The target is elongation factor 1-beta from Archaea.

Target sequence: MGRVLVTLKILPDGVESNLDELTEKLKNLDVGKFNSIEKEPIAFGLVALKPSYVVEDSGGVSDLLEEKAREIAGVKAAEVVDATLV

Starting minibinder sequence: SSYRSEAQYALALIGQRLIRAVRRGLDEEFAEAIREQKERLAEAARDGGVSKAFLERMIAFLEDVVENGKFSDPDDREDLEELLRDIRALRDKV

Computed backbone of the complex, before any changes:
């Protein structure tokens, strides 16, 4: 009990050439269990990535997830955009 | 992280708002987005951070909006054409 599905919005720091590599890094974060990832078009050929993870409902876990995502090379920005009890 | 991709994402996010405003006939949002896009483009011209390929994508997308968009105010179409001229000028310098 007390599990949360957290979704991040990731802005890659380049055009699509590195998205496959970034996707693999996002799947392998050691925070919770990776659930899914979607590409969200922005404009002019740039996209955002929206990975989701099942994590323990404990204090600071969403902040840790954001921090770990921001540490990945090729990430311009990372923020939690949804958190749902499951 | 590359400052080039920071500039390009900023332009893209404003572009998303601009395209949405045209699509929905939101004249105040359109005017705000145009002003912000011109300002951000001028910053990119001074500081760099945009590639020719990215600017060509901007041009192609915005040309499609000018050609196929439904503008409730003909001044909005002209404002977008003016922005396109600015983008083309930067593309040619890069």
């Amino acid at each position: 009990m007390g599990r949360v599905l957290v979704t991040l919005k990731i802005l890659p720091d380049g055009v699509e050439s590195n998205l496959d590599e970034l996707t693999e890094k996002l799947k392998n974060l050691d925070v919770g269990k990776f659930n899914s990832i979607e590409k969200e078009p922005i404009a002019f050929g740039l996209v955002a990535l929206k990975p989701s993870y099942v994590v323990e409902d404990s204090g600071g876990v969403s902040d840790l997830l954001e921090e770990k995502a921001r540490e990945i090379a090729g990430v311009k920005a990372a923020e939690v955009v949804d958190a749902t009890l499951v | 992280s590359s400052y080039r991709s920071e500039a390009q994402y900023a332009l893209a996010l404003i572009g998303q708002r601009l395209i949405r405003a045209v699509r929905r006939g939101l004249d105040e949002e359109f005017a705000e987005a145009i002003r912000e896009q011109k300002e951000r483009l001028a910053e990119a011209a001074r500081d760099g951070g945009v590639s020719k390929a990215f600017l060509e994508r901007m041009i192609a997308f915005l040309e499609d909006v000018v050609e196929n968009g439904k503008f409730s105010d003909p001044d909005d179409r002209e404002d977008l054409e003016e922005l396109l001229r600015d983008i083309r000028a930067l593309r040619d310098k890069v």

Every structure and outcome here is a prediction, and none rests on a binding measurement.

What does Q37→M do in the binder's second helix?

Predicted affinity is essentially unchanged, so the starting design remains the current lead. Glutamine only grazes target F44, whereas methionine lies against it. Binder A12 also gains contact with target I42, but binder Y9 loses contact with target K76.

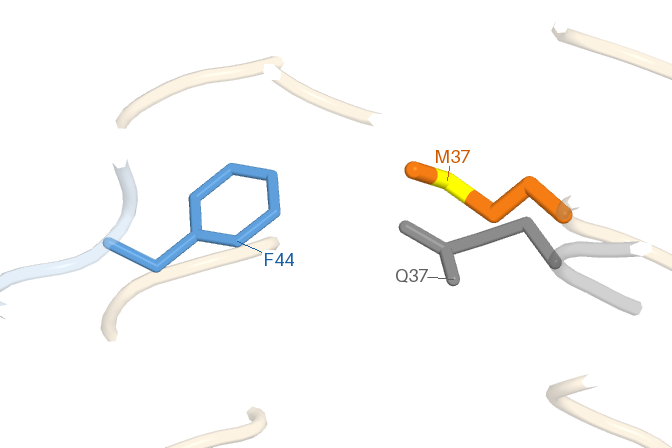
Q37→M beside target F44, with the old side chain in gray, the new one in orange and the target in blue. Throughout, dashed lines are the polar contacts of just the one model drawn; the discussion ignores those that don't recur across predictions.

How does M58→I fare in the third helix?

Predicted binding is weaker. Methionine rests against target F44, and with isoleucine the binder cannot be placed reliably. A shorter, branched side chain may fit that ring less well.

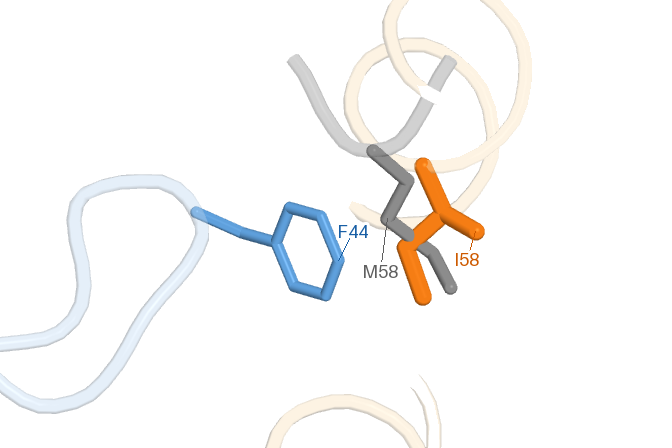
M58→I with target F44.

What follows from shortening a first-helix side chain with E6→D?

Predicted affinity increases greatly, and this candidate becomes the current lead. Glutamate simply touches target K76, while aspartate forms a salt bridge with it and also meets target L11. The shorter chain probably positions its charge better. The binder shifts as well, bringing its Y3 against target K9, L11 and E79, although the losses include a hydrogen bond from binder Y9 to the target P12 backbone.

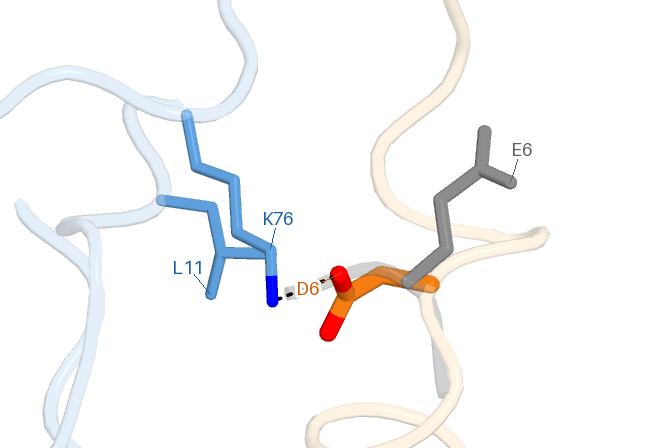
E6→D with target L11 and K76, the old binder overlaid on the new pose.

What happens when L13→D in the first helix joins A53→L and R57→N in the third?

The calculation favors the combination, and all three swaps carry forward. Binder L53 reaches target V15 as well as E16, which alanine already touched. Binder N57 gives up arginine's contact with target V15 but stays against target F44 and adds a hydrogen bond to its backbone. Binder D13 keeps little of leucine's contact with target I42. The new polar and nonpolar contacts could both help, but no swap is tested alone.

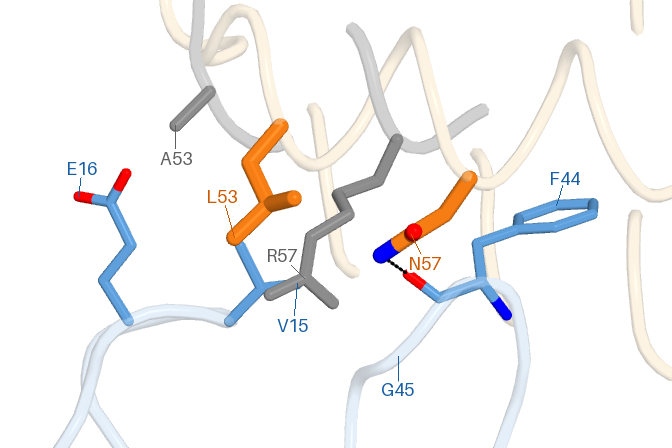
R57→N and A53→L with target V15, E16, F44 and G45.

How do D6→E and A12→L work together in the first helix?

Predicted affinity is much lower, and no dependable pose emerges. In the current lead, D6 pairs with target K76, and A12 sits lightly against target I42, A43, F44 and L46. Glutamate reverses the earlier favored swap, and leucine may crowd a tight space.

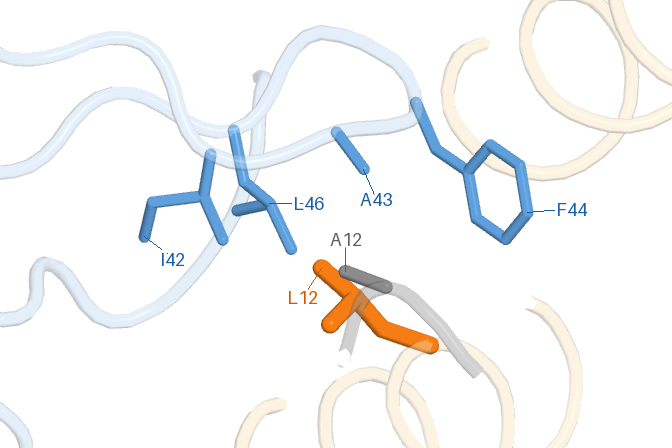
A12→L among target I42, A43, F44 and L46.

What about L53→I with N57→F?

This candidate is strongly disfavored by the calculation, which leaves its placement uncertain. Phenylalanine cannot make the side-chain hydrogen bond from binder N57 to the target F44 backbone, and isoleucine changes the shape that meets target V15 and E16. Either could be responsible.

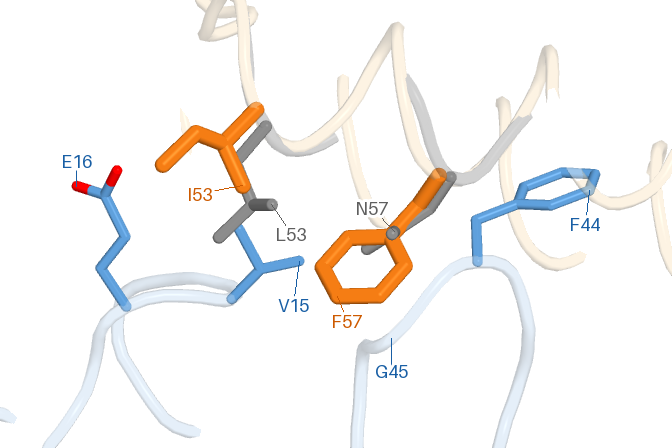
N57→F and L53→I overlaid on the earlier pose, with target V15, E16, F44 and G45.

What is the effect of pairing A12→M with F54→L?

Predicted binding is far weaker, with no trustworthy model of the complex. Methionine adds bulk where binder A12 approaches the target, while leucine removes a third-helix ring that contacts target V15, F44 and L46. Crowding and lost nonpolar contact are both plausible causes.

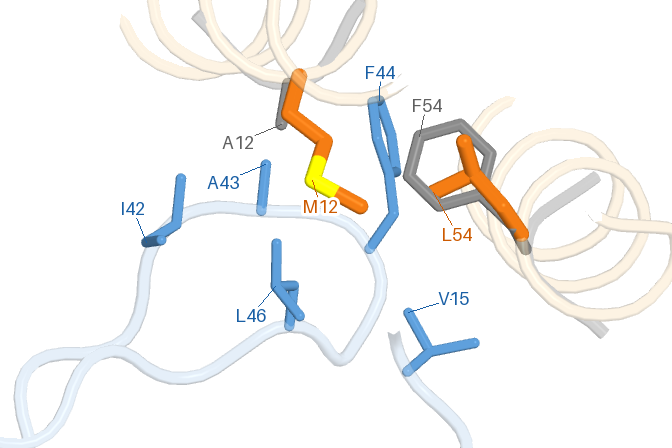
A12→M and F54→L with target V15, I42, A43, F44 and L46.

Where do D6→L, A12→K and L53→F take the design?

Predicted affinity decreases sharply, and the binding arrangement is unresolved. Leucine cannot keep the salt bridge to target K76, and lysine puts a long, charged chain near the nonpolar patch around target A43. Phenylalanine enlarges the residue facing target V15 and E16. Their separate costs are unknown.

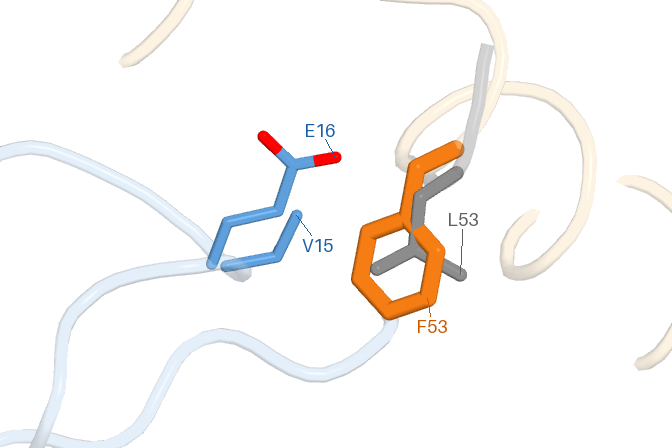
L53→F overlaid on the earlier pose, with target V15 and E16.

And if L53→F comes with D6→N and L11→A?

Again predicted affinity is far lower, without a reliable pose. Asparagine is about the size of aspartate but lacks the charge that pairs with target K76. Alanine trims binder L11, a first-helix residue that brushes target F44. This candidate and the previous one both lose the charge and add F53, so neither change can be singled out.

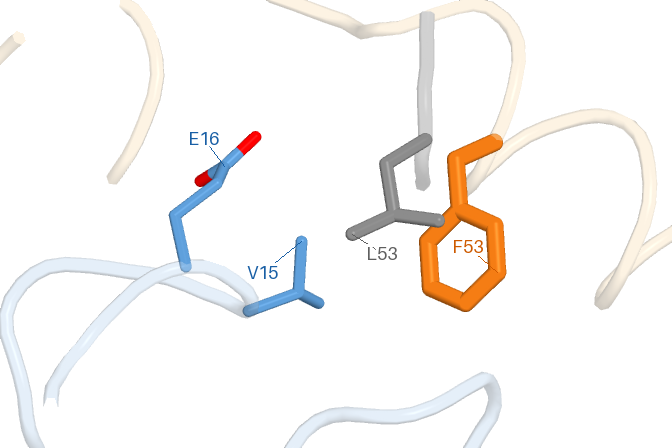
L53→F beside target V15 and E16.

What comes of combining D6→S with the loop swap S51→R?

The pair is disfavored by the calculation. Serine at binder position 6 hardly reaches target K76, and that salt bridge disappears. Binder R51 forms another with target E16, where S51 only skimmed target V15. The new charge pair apparently does not make up for the old one.

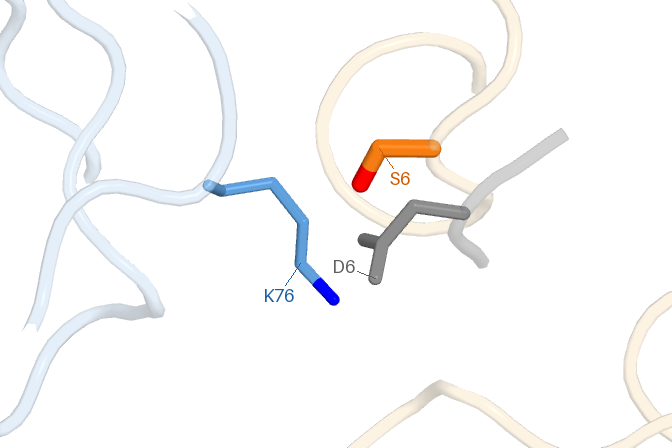
D6→S with target K76.

Does R24→A in the first helix make a difference?

Predicted affinity decreases. Neither side chain has a lasting contact with the target, so the contacts do not explain the result.

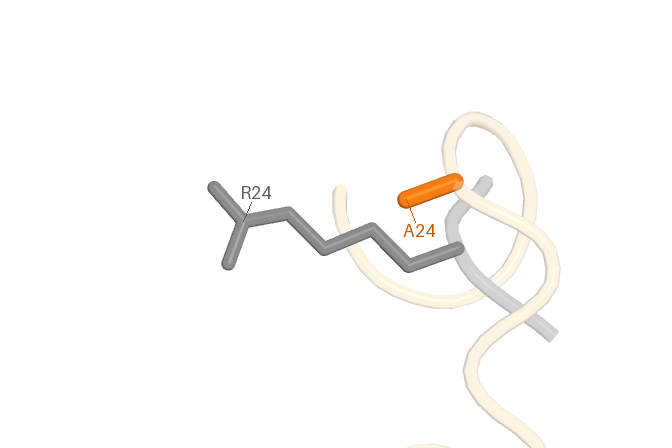
R24→A, with no target residue near enough to draw.

How does the first helix take Q8→V, A12→I and D13→I?

Predicted binding is much weaker, and the calculation settles on no clear pose. The original residues touch the target only lightly: binder Q8 at G14 and L46, binder A12 around A43, and binder D13 at I42. Every candidate so far that enlarges A12 fares badly, which suggests limited room, though other swaps always accompany it.

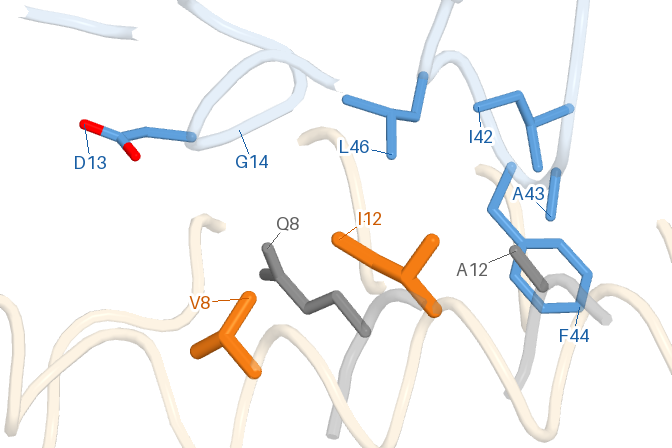
A12→I and Q8→V with target D13, G14, I42, A43, F44 and L46.

What do D13→E and F54→M change?

Predicted affinity stays about level, and neither swap is kept. Binder E13 loses aspartate's faint contact with target I42. Methionine retains target F44 but not the ring's contacts with V15 and L46. A new salt bridge from binder R4 to target E16 may offset those losses.

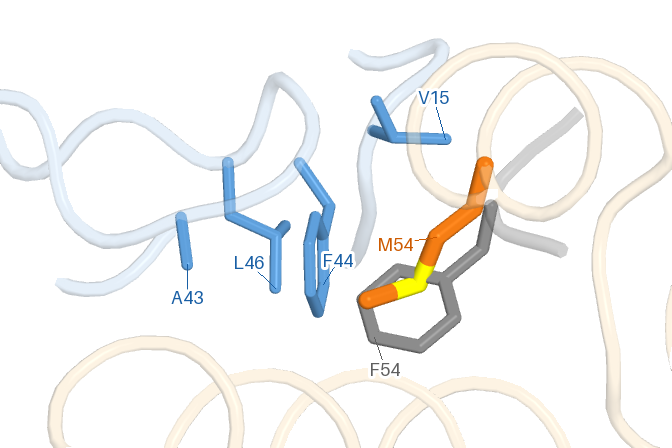
F54→M with target V15, A43, F44 and L46.

How does S51→T fare on its own?

Predicted binding is about as strong as before, so the current lead stands. Serine makes glancing contact with target V15, while threonine sits against target E16 and hydrogen-bonds to it. An added hydrogen bond need not bring a net gain, perhaps because polar groups give up water to form it.

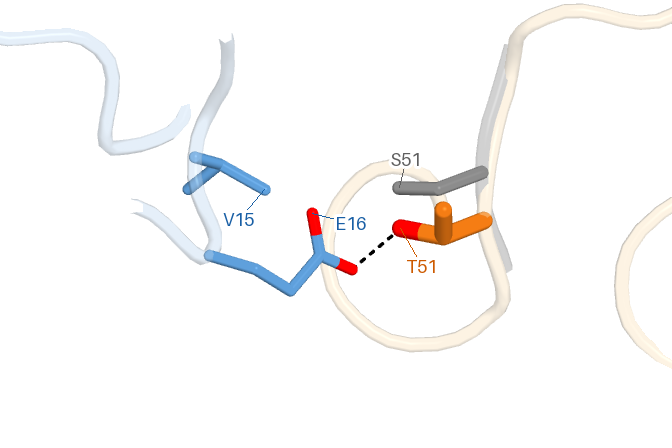
S51→T with target V15 and E16.

What results from I19→K in the first helix and F61→Y in the third?

Predicted affinity is higher, and both swaps enter the current lead. Lysine gives up isoleucine's contact with target A43, while tyrosine reaches A43 and keeps phenylalanine's contact with target F44. Binder Q16 gains a hydrogen bond to the target I42 backbone, and binder F54 loses contact with target L46. The tyrosine's wider reach may help, but its share cannot be separated from the lysine's.

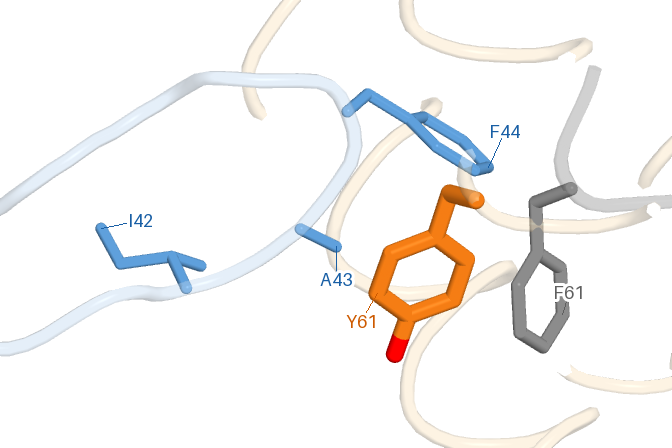
F61→Y with target I42, A43 and F44.

What does lengthening an amide side chain with N57→Q do?

Predicted affinity decreases steeply, so asparagine stays. Glutamine still lies against target F44 and G45 but lacks the hydrogen bond to the F44 backbone. Hydrogen bonds from binder S1 to target K76 and from binder S5 to the target D13 backbone also vanish. The extra carbon probably puts the amide out of position.

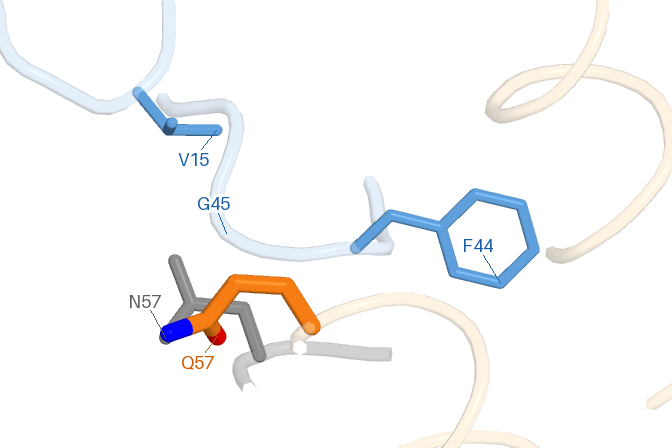
N57→Q with target V15, F44 and G45.

Which design comes out ahead overall?

The best carries E6→D, L13→D, I19→K, A53→L, R57→N and F61→Y. Its predicted binding is far stronger than the starting design's, and its interface is modelled with confidence.

Final sequence: SSYRSDAQYALADIGQRLKRAVRRGLDEEFAEAIREQKERLAEAARDGGVSKLFLENMIAYLEDVVENGKFSDPDDREDLEELLRDIRALRDKV

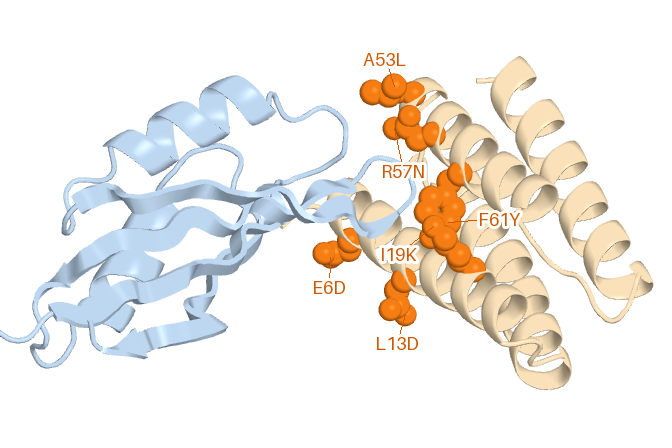
The final complex, with the target in pale blue, the binder in pale orange and side chains that differ from the start as orange spheres.

What does this target want from a binder?

The predictions favor a largely nonpolar cradle around target F44, built from binder L11, Q37, F54, M58, Y61 and L62. Beside it, binder L53 and F54 cover target V15, while binder Y9 lies against target L11, L46 and K76.

They also favor short, well-placed polar side chains: aspartate at binder position 6 for the salt bridge to target K76, and asparagine at 57 for the hydrogen bond to the target F44 backbone. One extra carbon at either position greatly lowers predicted affinity. Binder S5, Q8, Y9 and Q16 add further hydrogen bonds to the target backbone.

The calculation argues against isoleucine at binder position 58 and alanine at 24. On the less direct evidence of combined swaps, it also argues against enlarging binder A12 or removing the charge at position 6.